Design review of a nanobody against a Halobaculum DsrE/DsrF-like protein

A glutamate on one of the target's strands is the most distinctive residue of this site: the starting nanobody meets it with backbone hydrogen bonds, side-chain packing and a salt bridge. The target is a DsrE/DsrF-like family protein from Halobaculum. Every structure here is predicted, and every binding outcome is inferred from those structures without any measurement.

Target sequence: MRTVFHVSTVDQLSYVDAKVTNLLADDAVDVRAVVVVVDSPAVVDAAAEGDGRERVEAILAAGDGETAGDSGAETAFRVCSNALRGATATLTDLPARVEAASSGVGELTRLQGGGWAYIRP

Starting nanobody: QVQLQESGGGLVQAGGSLRLSCAASGYTGSFEAMGWYRQAPGKEREFVAAIRYSGSTYYADSVKGRFTISRDNAKNTVYLQMNSLKPEDTAVYYCAASEFLFRRFDYWGQGTQVTVSS

A model of the two together, with the target as the first chain:
């Protein structure tokens, strides 16, 4: 299974990493890919430094396959290009593995159309 | 039926360049990852490069700085520009695609031979 988390608020960023961890640890579901999509300039700025940055790094690290002897899950973190234009931070201010999407809603539409489950935390 | 078709392989002298292409057909969406693996005679298949839908790229250490991966998302097509080719790059190059991020490639091409002469 593949899951996308839709994060629009700084409050959601403050705990989405725990939700990613809980999903990947749930033996009842076979989730092998998780993407977090951010569509708000405030969340982009929060992800660039401090606690928000550490949470993004934790999400990315959760997919590094520390249990690598098997089919470990992969994770990605993507930011809306429209939100980037509205933010103070730039893509280079974010953790190196963070990606830009053409738009948040476009990326969410594409992923859901490709069979990804949708979660708004 | 999903099919991956490689093209652009051939014989090239050391120091030369080659551009591989791979087009996917029979898939209604866009792949989350596309990439290239290679297999030399008597060796295990090894990772070369991958690219996500977003444009994020990943390379094996042996090809960094010499190879460039790119993709056209609208055409479900991935490209590998191979520069400064060495005899050690001689292999069958396989196109791969994934509905996951990039550690799980479930779709494979038939391969294209690249031969680098000294």
């Amino acid at each position: 299974m593949r899951t996308v988390f839709h994060v629009s608020t700084v409050d959601q960023l403050s705990y989405v990493d725990a939700k990613v961890t809980n999903l990947l640890a749930d033996d009842a579901v076979d989730v092998r890919a998780v993407v977090v999509v951010v569509d708000s300039p405030a969340v982009v700025d929060a992800a660039a430094e401090g606690d928000g940055r550490e949470r993004v790094e934790a999400i990315l690290a959760a997919g590094d396959g520390e249990t690598a002897g098997d089919s470990g899950a992969e994770t990605a973190f993507r930011v809306c290009s429209n939100a980037l234009r509205g933010a103070t931070a730039t893509l280079t201010d974010l953790p190196a593995r963070v990606e830009a999407a053409s738009s948040g809603v476009g990326e969410l539409t594409r992923l859901q159309g490709g069979g990804w489950a949708y979660i708004r935390p | 039926q999903v099919q991956l078709q490689e093209s652009g392989g051939g014989l090239v002298q050391a120091g030369g360049s080659l551009r591989l292409s791979c087009a996917a057909s029979g898939y209604t969406g866009s792949f989350e990852a596309m990439g290239w693996y290679r297999q030399a005679p008597g060796k295990e298949r090894e990772f070369v490069a991958a690219i996500r839908y977003s444009g994020s790229t990943y390379y094996a250490d042996s090809v960094k700085g010499r190879f460039t991966i790119s993709r056209d998302n609208a055409k479900n097509t991935v490209y590998l520009q191979m520069n400064s080719l060495k005899p050690e790059d001689t292999a069958v190059y396989y196109c791969a695609a994934s509905e996951f991020l990039f550690r799980r490639f479930d779709y494979w091409g038939q391969g294209t031979q690249v031969t680098v002469s000294s």

Numbering runs sequentially along each chain and follows no antibody scheme. The glutamate is target E74, and the binder's CDR3 lies along it from L101 to R103, with binder F100 resting on target R2, R32 and A33. CDR1 and CDR2 face a charged patch formed by target R78, E99 and R110. Each step makes one mutation in the parent, meaning the best design so far.

Step 1 changes Y to G at position 53 in CDR2, where the tyrosine lies against R110 on a target helix. For the glycine variant, the interface with the target is predicted to bind worse, and the parent stays. No reliable pose emerges, so there are no new contacts to read. Glycine removes the ring and loosens the backbone, and either effect could be responsible.

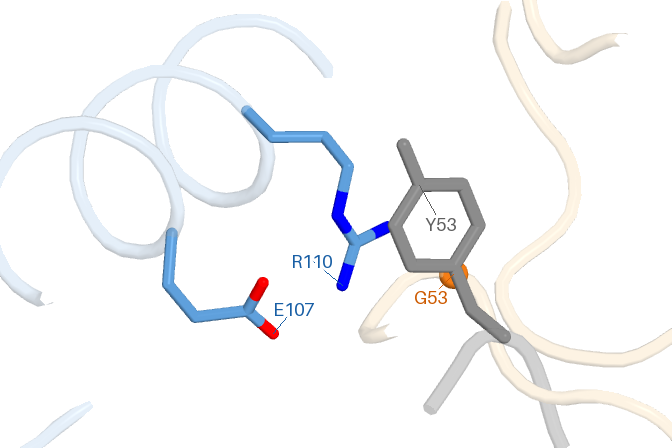
Y to G at position 53 near target E107 and R110, with the old side chain in gray, the new residue in orange and target residues in blue. Dashes in these pictures mark polar contacts in a single prediction; only those that persist from model to model count as bonds in the text.

Step 2 changes F to Y at position 100 in CDR3, where the phenylalanine rests on target R2, R32 and A33. The predicted outcome is a gain in binding, and Y100 is carried forward. The tyrosine touches the same residues, while binder R52 no longer sits near the like charge of target R97. A ring with a polar hydroxyl may suit an arginine-lined surface better, but no new hydrogen bond appears to confirm this.

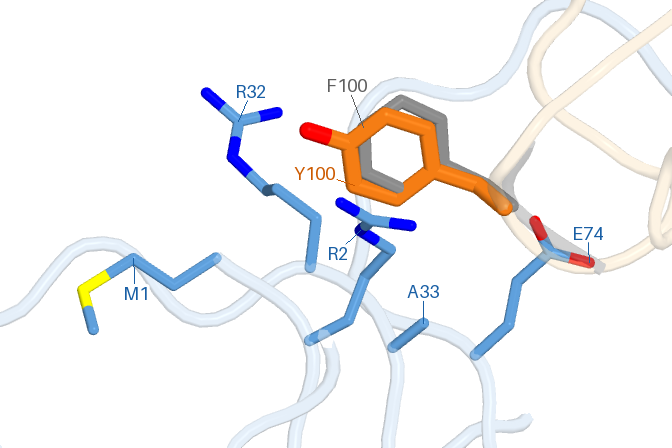
F to Y at position 100, with target R2, R32 and A33.

Step 3 changes S to F at position 54 in CDR2, where the serine touches target E99 and hydrogen bonds to it. This mutation seems to hurt predicted binding and is dropped. The ring spreads over target R78, E99, A101 and E107, but the hydrogen bond is gone, and binder R52 trades its closeness to target R78 for closeness to R97. Covering charged groups without offering them a polar partner probably costs more than the added packing returns.

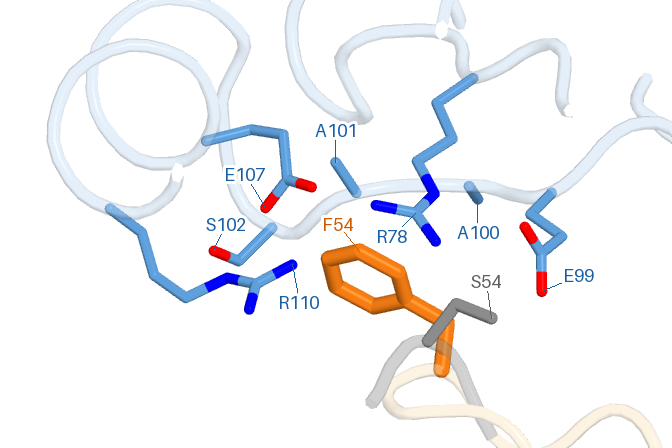
S to F at position 54, with target R78, E99, A101 and E107.

Step 4 changes Y to R at position 100, replacing the ring that lies on target R2, R32 and A33. Here the mutation sharply lowers predicted binding, so Y100 stays. The variant cannot be placed on the target with confidence. Repulsion is a likely cause, since a positive side chain now faces the target's arginines where a neutral ring could lie against them.

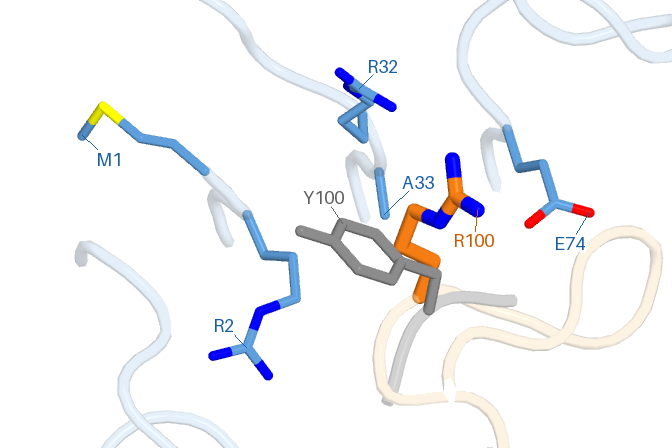
Y to R at position 100, with target R2, R32 and A33.

Step 5 changes S to D at position 54, again replacing the serine that hydrogen bonds to target E99. The aspartate variant is predicted to bind far worse and is discarded. Its position on the target is uncertain. Aspartate normally cannot donate the bond that serine does, and its negative charge would plausibly repel target E99.

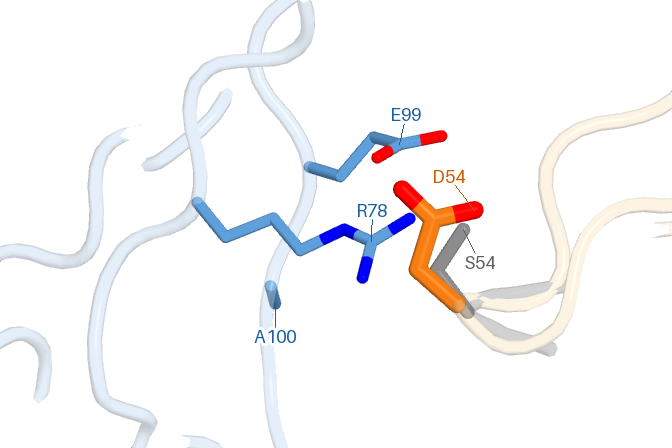
S to D at position 54, overlaid on the parent's pose, with target R78, E99 and A100.

Step 6 changes R to Q at position 103 in CDR3. In this parent the arginine hydrogen bonds to the backbone of target E66, lies against target E74 and bonds to E74 through its own backbone. The computed outcome is a loss of binding, and R103 remains. Glutamine preserves the contacts with E74 but loses the bond to E66, which suggests that arginine's reach to the neighbouring target backbone matters.

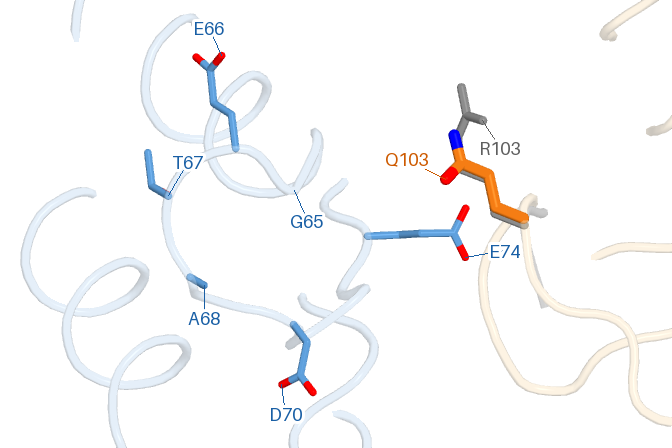
R to Q at position 103, with target E66 and E74.

Step 7 changes S to H at position 54, where the serine still contacts target E99 alone. The mutation seems to help modelled binding, and H54 joins the parent. Histidine sits against target R78, E99, A101 and E107, and hydrogen bonds to E107, R110 and the backbone of A100. The gain comes even though binder R52 is again close to target R97. Histidine covers the same residues as phenylalanine, so the likely difference is that its ring nitrogens give the surrounding polar groups partners.

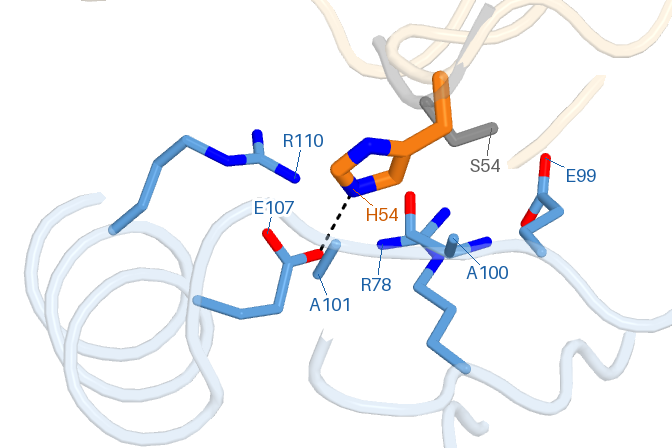
S to H at position 54, with target R78, E99, A100, A101, E107 and R110.

Step 8 changes Y to N at position 53, replacing the tyrosine that leans on target R110. Here the mutation greatly lowers predicted binding, and Y53 is kept. No dependable pose is found. Taken with the glycine result, this suggests that R110 needs a broad face to lie against, which a small polar amide does not provide.

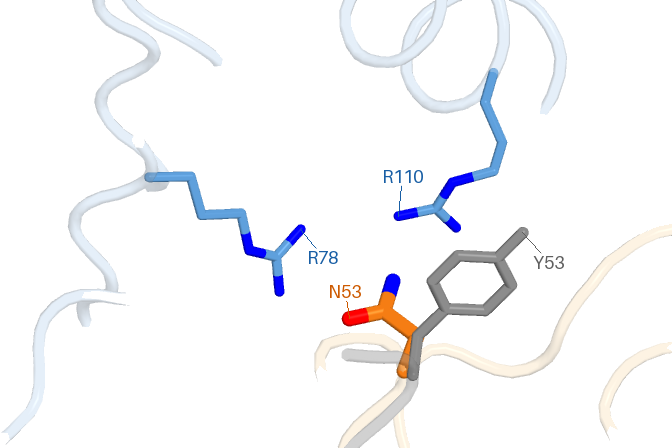
Y to N at position 53, overlaid on the parent's pose, with target R78 and R110.

Step 9 changes E to T at position 99 of the binder, a CDR3 residue distinct from target E99. The glutamate only grazes target R2, G114 and W116. For the threonine variant, the interface is predicted to bind about the same, and the parent keeps its glutamate. Threonine hydrogen bonds to target R2 through its backbone, with no evident benefit. The side chain here probably contributes little.

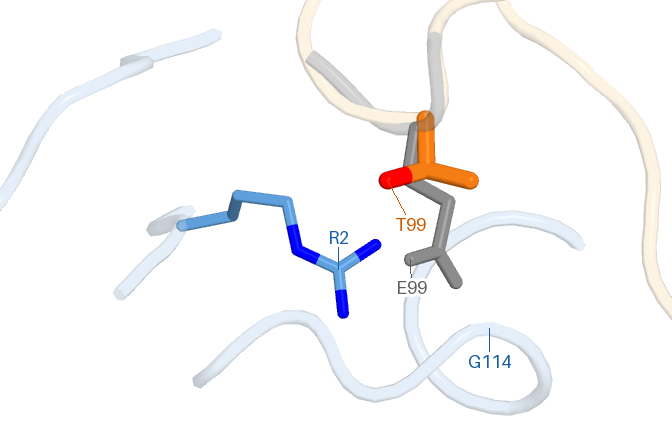
E to T at binder position 99, with target R2 and G114.

Step 10 changes E to Y at position 32 in CDR1, where the glutamate forms salt bridges with target R78 and R110 and touches target W116. The predicted outcome is a large loss of binding, and the mutation is not kept. The variant has no trustworthy pose. Losing the negative charge beside the arginines is a likely cause, though the bulk of the ring could also contribute.

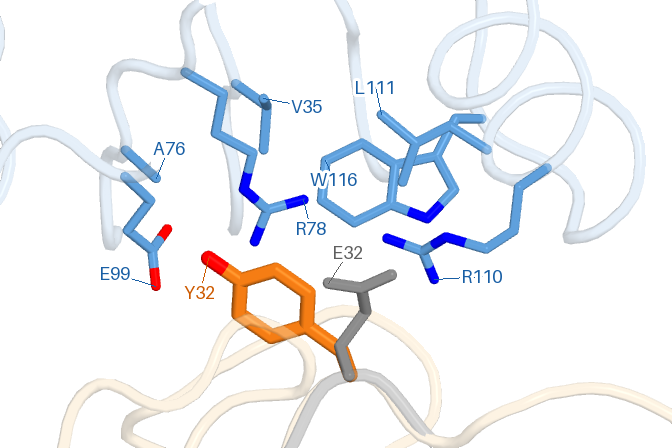
E to Y at position 32, overlaid on the parent's pose, with target R78, R110 and W116.

Step 11 changes E to V at position 32, putting a small hydrophobic residue in place of the same partner of target R78 and R110. This seems to hurt predicted binding badly, and binder E32 stays. Again the complex cannot be modelled with confidence. Since a small neutral side chain and a large one both fail, the missing charge is a better explanation than size.

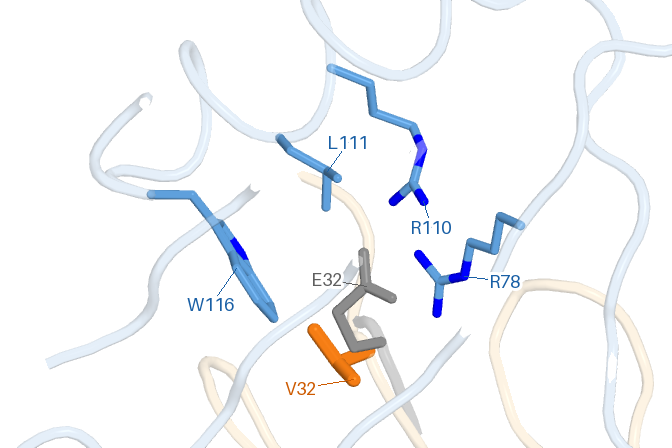
E to V at position 32, overlaid on the parent's pose, with target R78, R110, L111 and W116.

Step 12 changes F to N at position 102 in CDR3, where the phenylalanine contacts target E74 only through a backbone hydrogen bond. Here the mutation raises predicted binding, and N102 is carried forward. Asparagine keeps that bond, and neighbouring binder R103 gains a salt bridge with E74. The benefit appears to be indirect: replacing a ring that has no target partner may let the loop present its arginine better.

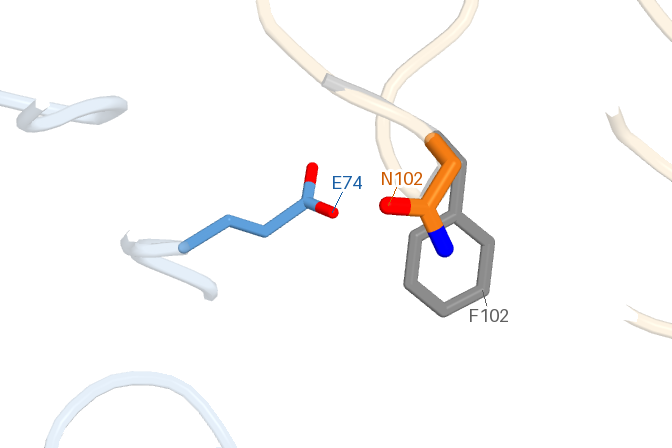
F to N at position 102, with target E74.

Step 13 changes R to T at position 103. The arginine now hydrogen bonds to the backbones of target G63 and A73, and holds target E74 by packing, a backbone hydrogen bond and the salt bridge. The threonine variant is predicted to bind far worse and is set aside. It keeps the packing and backbone bond at E74 and bonds to the backbone of target G72, while binder L101 picks up target V35. These apparently cannot replace the salt bridge and the reach to G63 and A73.

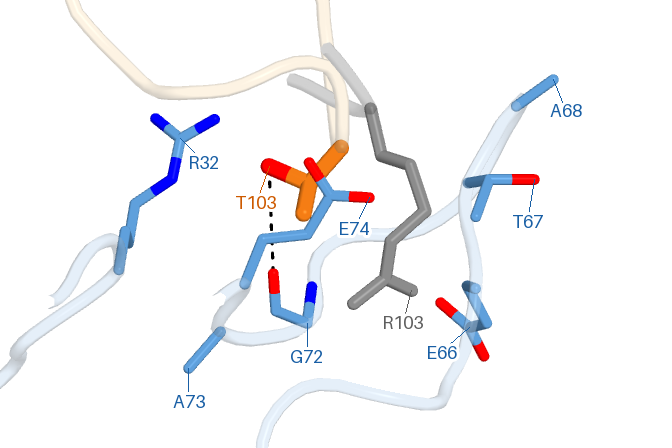
R to T at position 103, with target G72, A73 and E74.

Step 14 changes H to Y at position 54, where the histidine lies on target R78, E99, A101 and E107 and hydrogen bonds to A100, E107 and R110. The modelled outcome is a loss of binding, so H54 remains. Tyrosine still touches R78, A101 and E107 and bonds to E107, but gives up the contact with target E99 and the bonds to A100 and R110. A hydroxyl at the tip of a longer side chain seems a poor substitute for nitrogens within a compact ring.

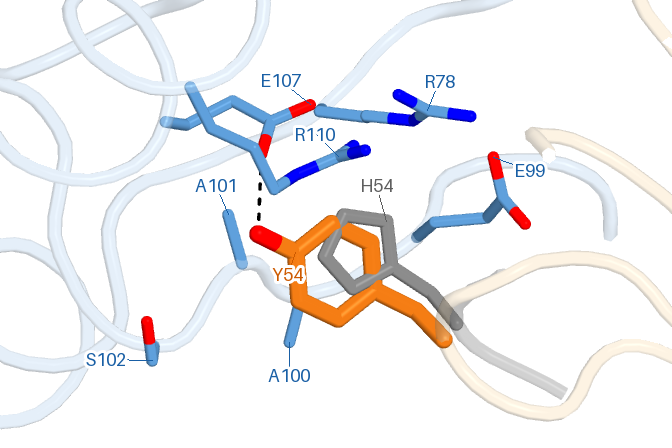
H to Y at position 54, with target R78, E99, A100, A101, E107 and R110.

Step 15 changes L to F at position 101 in CDR3, where the leucine sits against the target strand residues A33, E74, T75 and A76. The mutation seems to hurt predicted binding severely and is dropped. Phenylalanine keeps those contacts, adds target V35 and makes a backbone hydrogen bond to E74, and binder E99 gains a salt bridge with target R2. However, binder R103 loses its hydrogen bonds to target G63 and A73 and its backbone bond to E74. The larger ring probably shifts the loop, gaining local contact at the arginine's expense.

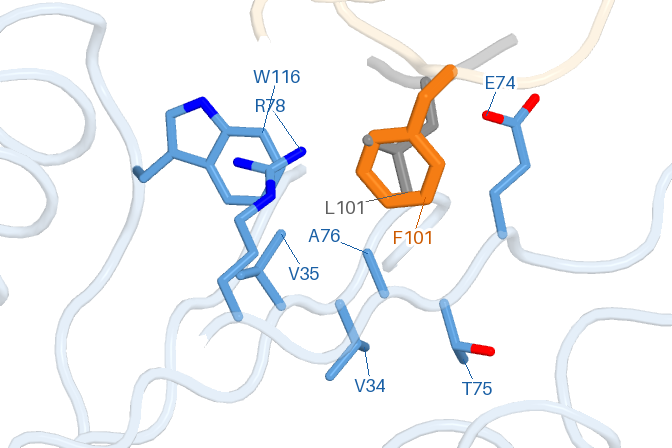
L to F at position 101, with target V35, E74, T75 and A76.

Step 16 changes L to Y at position 101, starting from the same leucine on target A33, E74, T75 and A76. Here the mutation strongly lowers computed binding, and L101 stays. Tyrosine touches only E74. Together with the phenylalanine result, this suggests that the spot cannot take an aromatic ring without disruption, and a hydroxyl may be especially unwelcome beside the alanines.

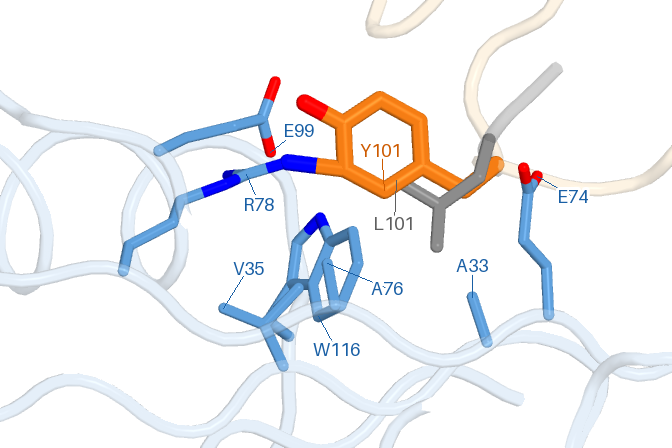
L to Y at position 101, with target A33, V35, E74 and A76.

Step 17 changes R to M at position 103, replacing the arginine that pairs with target E74 and bonds to the backbones of G63 and A73. For the methionine variant, the interface is predicted to bind far worse, and R103 is retained. Methionine finds no lasting contact with the target. Binder L101 adds target V35, and binder N102 touches E74 and bonds to the backbone of target G72. In CDR2, H54 loses its packing against target E107 and S56 loses its hydrogen bond to target E99. Length alone thus seems insufficient at position 103, and the effect of removing the charged, hydrogen-bonding tip appears to spread across the interface.

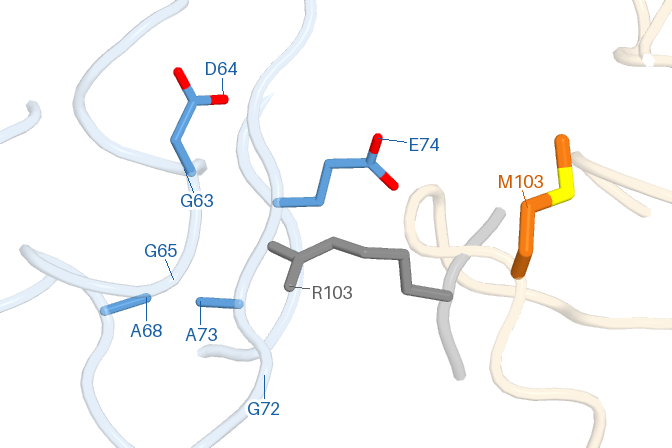
R to M at position 103, with target G63, G72, A73 and E74.

The best design is the parent established in step 12, carrying S to H at position 54, F to Y at position 100 and F to N at position 102. It is predicted to bind far better than the starting nanobody, and its interface is modelled with confidence.

Final nanobody: QVQLQESGGGLVQAGGSLRLSCAASGYTGSFEAMGWYRQAPGKEREFVAAIRYHGSTYYADSVKGRFTISRDNAKNTVYLQMNSLKPEDTAVYYCAASEYLNRRFDYWGQGTQVTVSS

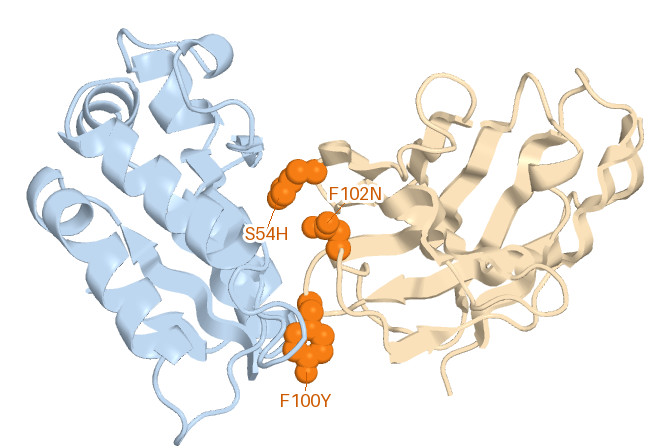
The whole final complex, with the target in pale blue, the binder in pale orange and the mutated side chains H54, Y100 and N102 as orange spheres.

At the target's charged patch, the predictions favor a glutamate at binder position 32 to pair with target R78 and R110, and a tyrosine at position 53 to lie against R110. At position 54 they favor histidine, which combines packing with hydrogen bonds to target A100, E107 and R110. Binder R52 and S56 also engage target E99, but neither is varied here. The like-charge approaches of binder R52 to target R78 and binder R104 to target R32 likewise remain untested.

Around target E74, the predictions favor a CDR3 that hydrogen bonds through its backbone and carries arginine at position 103, reaching both the glutamate and the nearby target backbone. They favor tyrosine at position 100 against target R2, R32 and A33, leucine at 101 against the strands, and the small polar asparagine over phenylalanine at 102. Binder position 99 accepts threonine about as well as glutamate.

The predictions argue against neutral replacements at binder positions 32 and 103, small residues at 53, an acid or a six-membered ring at 54, a positive charge at 100 and aromatic bulk at 101. On this polar surface, added packing is expected to help binding only when the surrounding hydrogen bonds and charge pairs are preserved or replaced.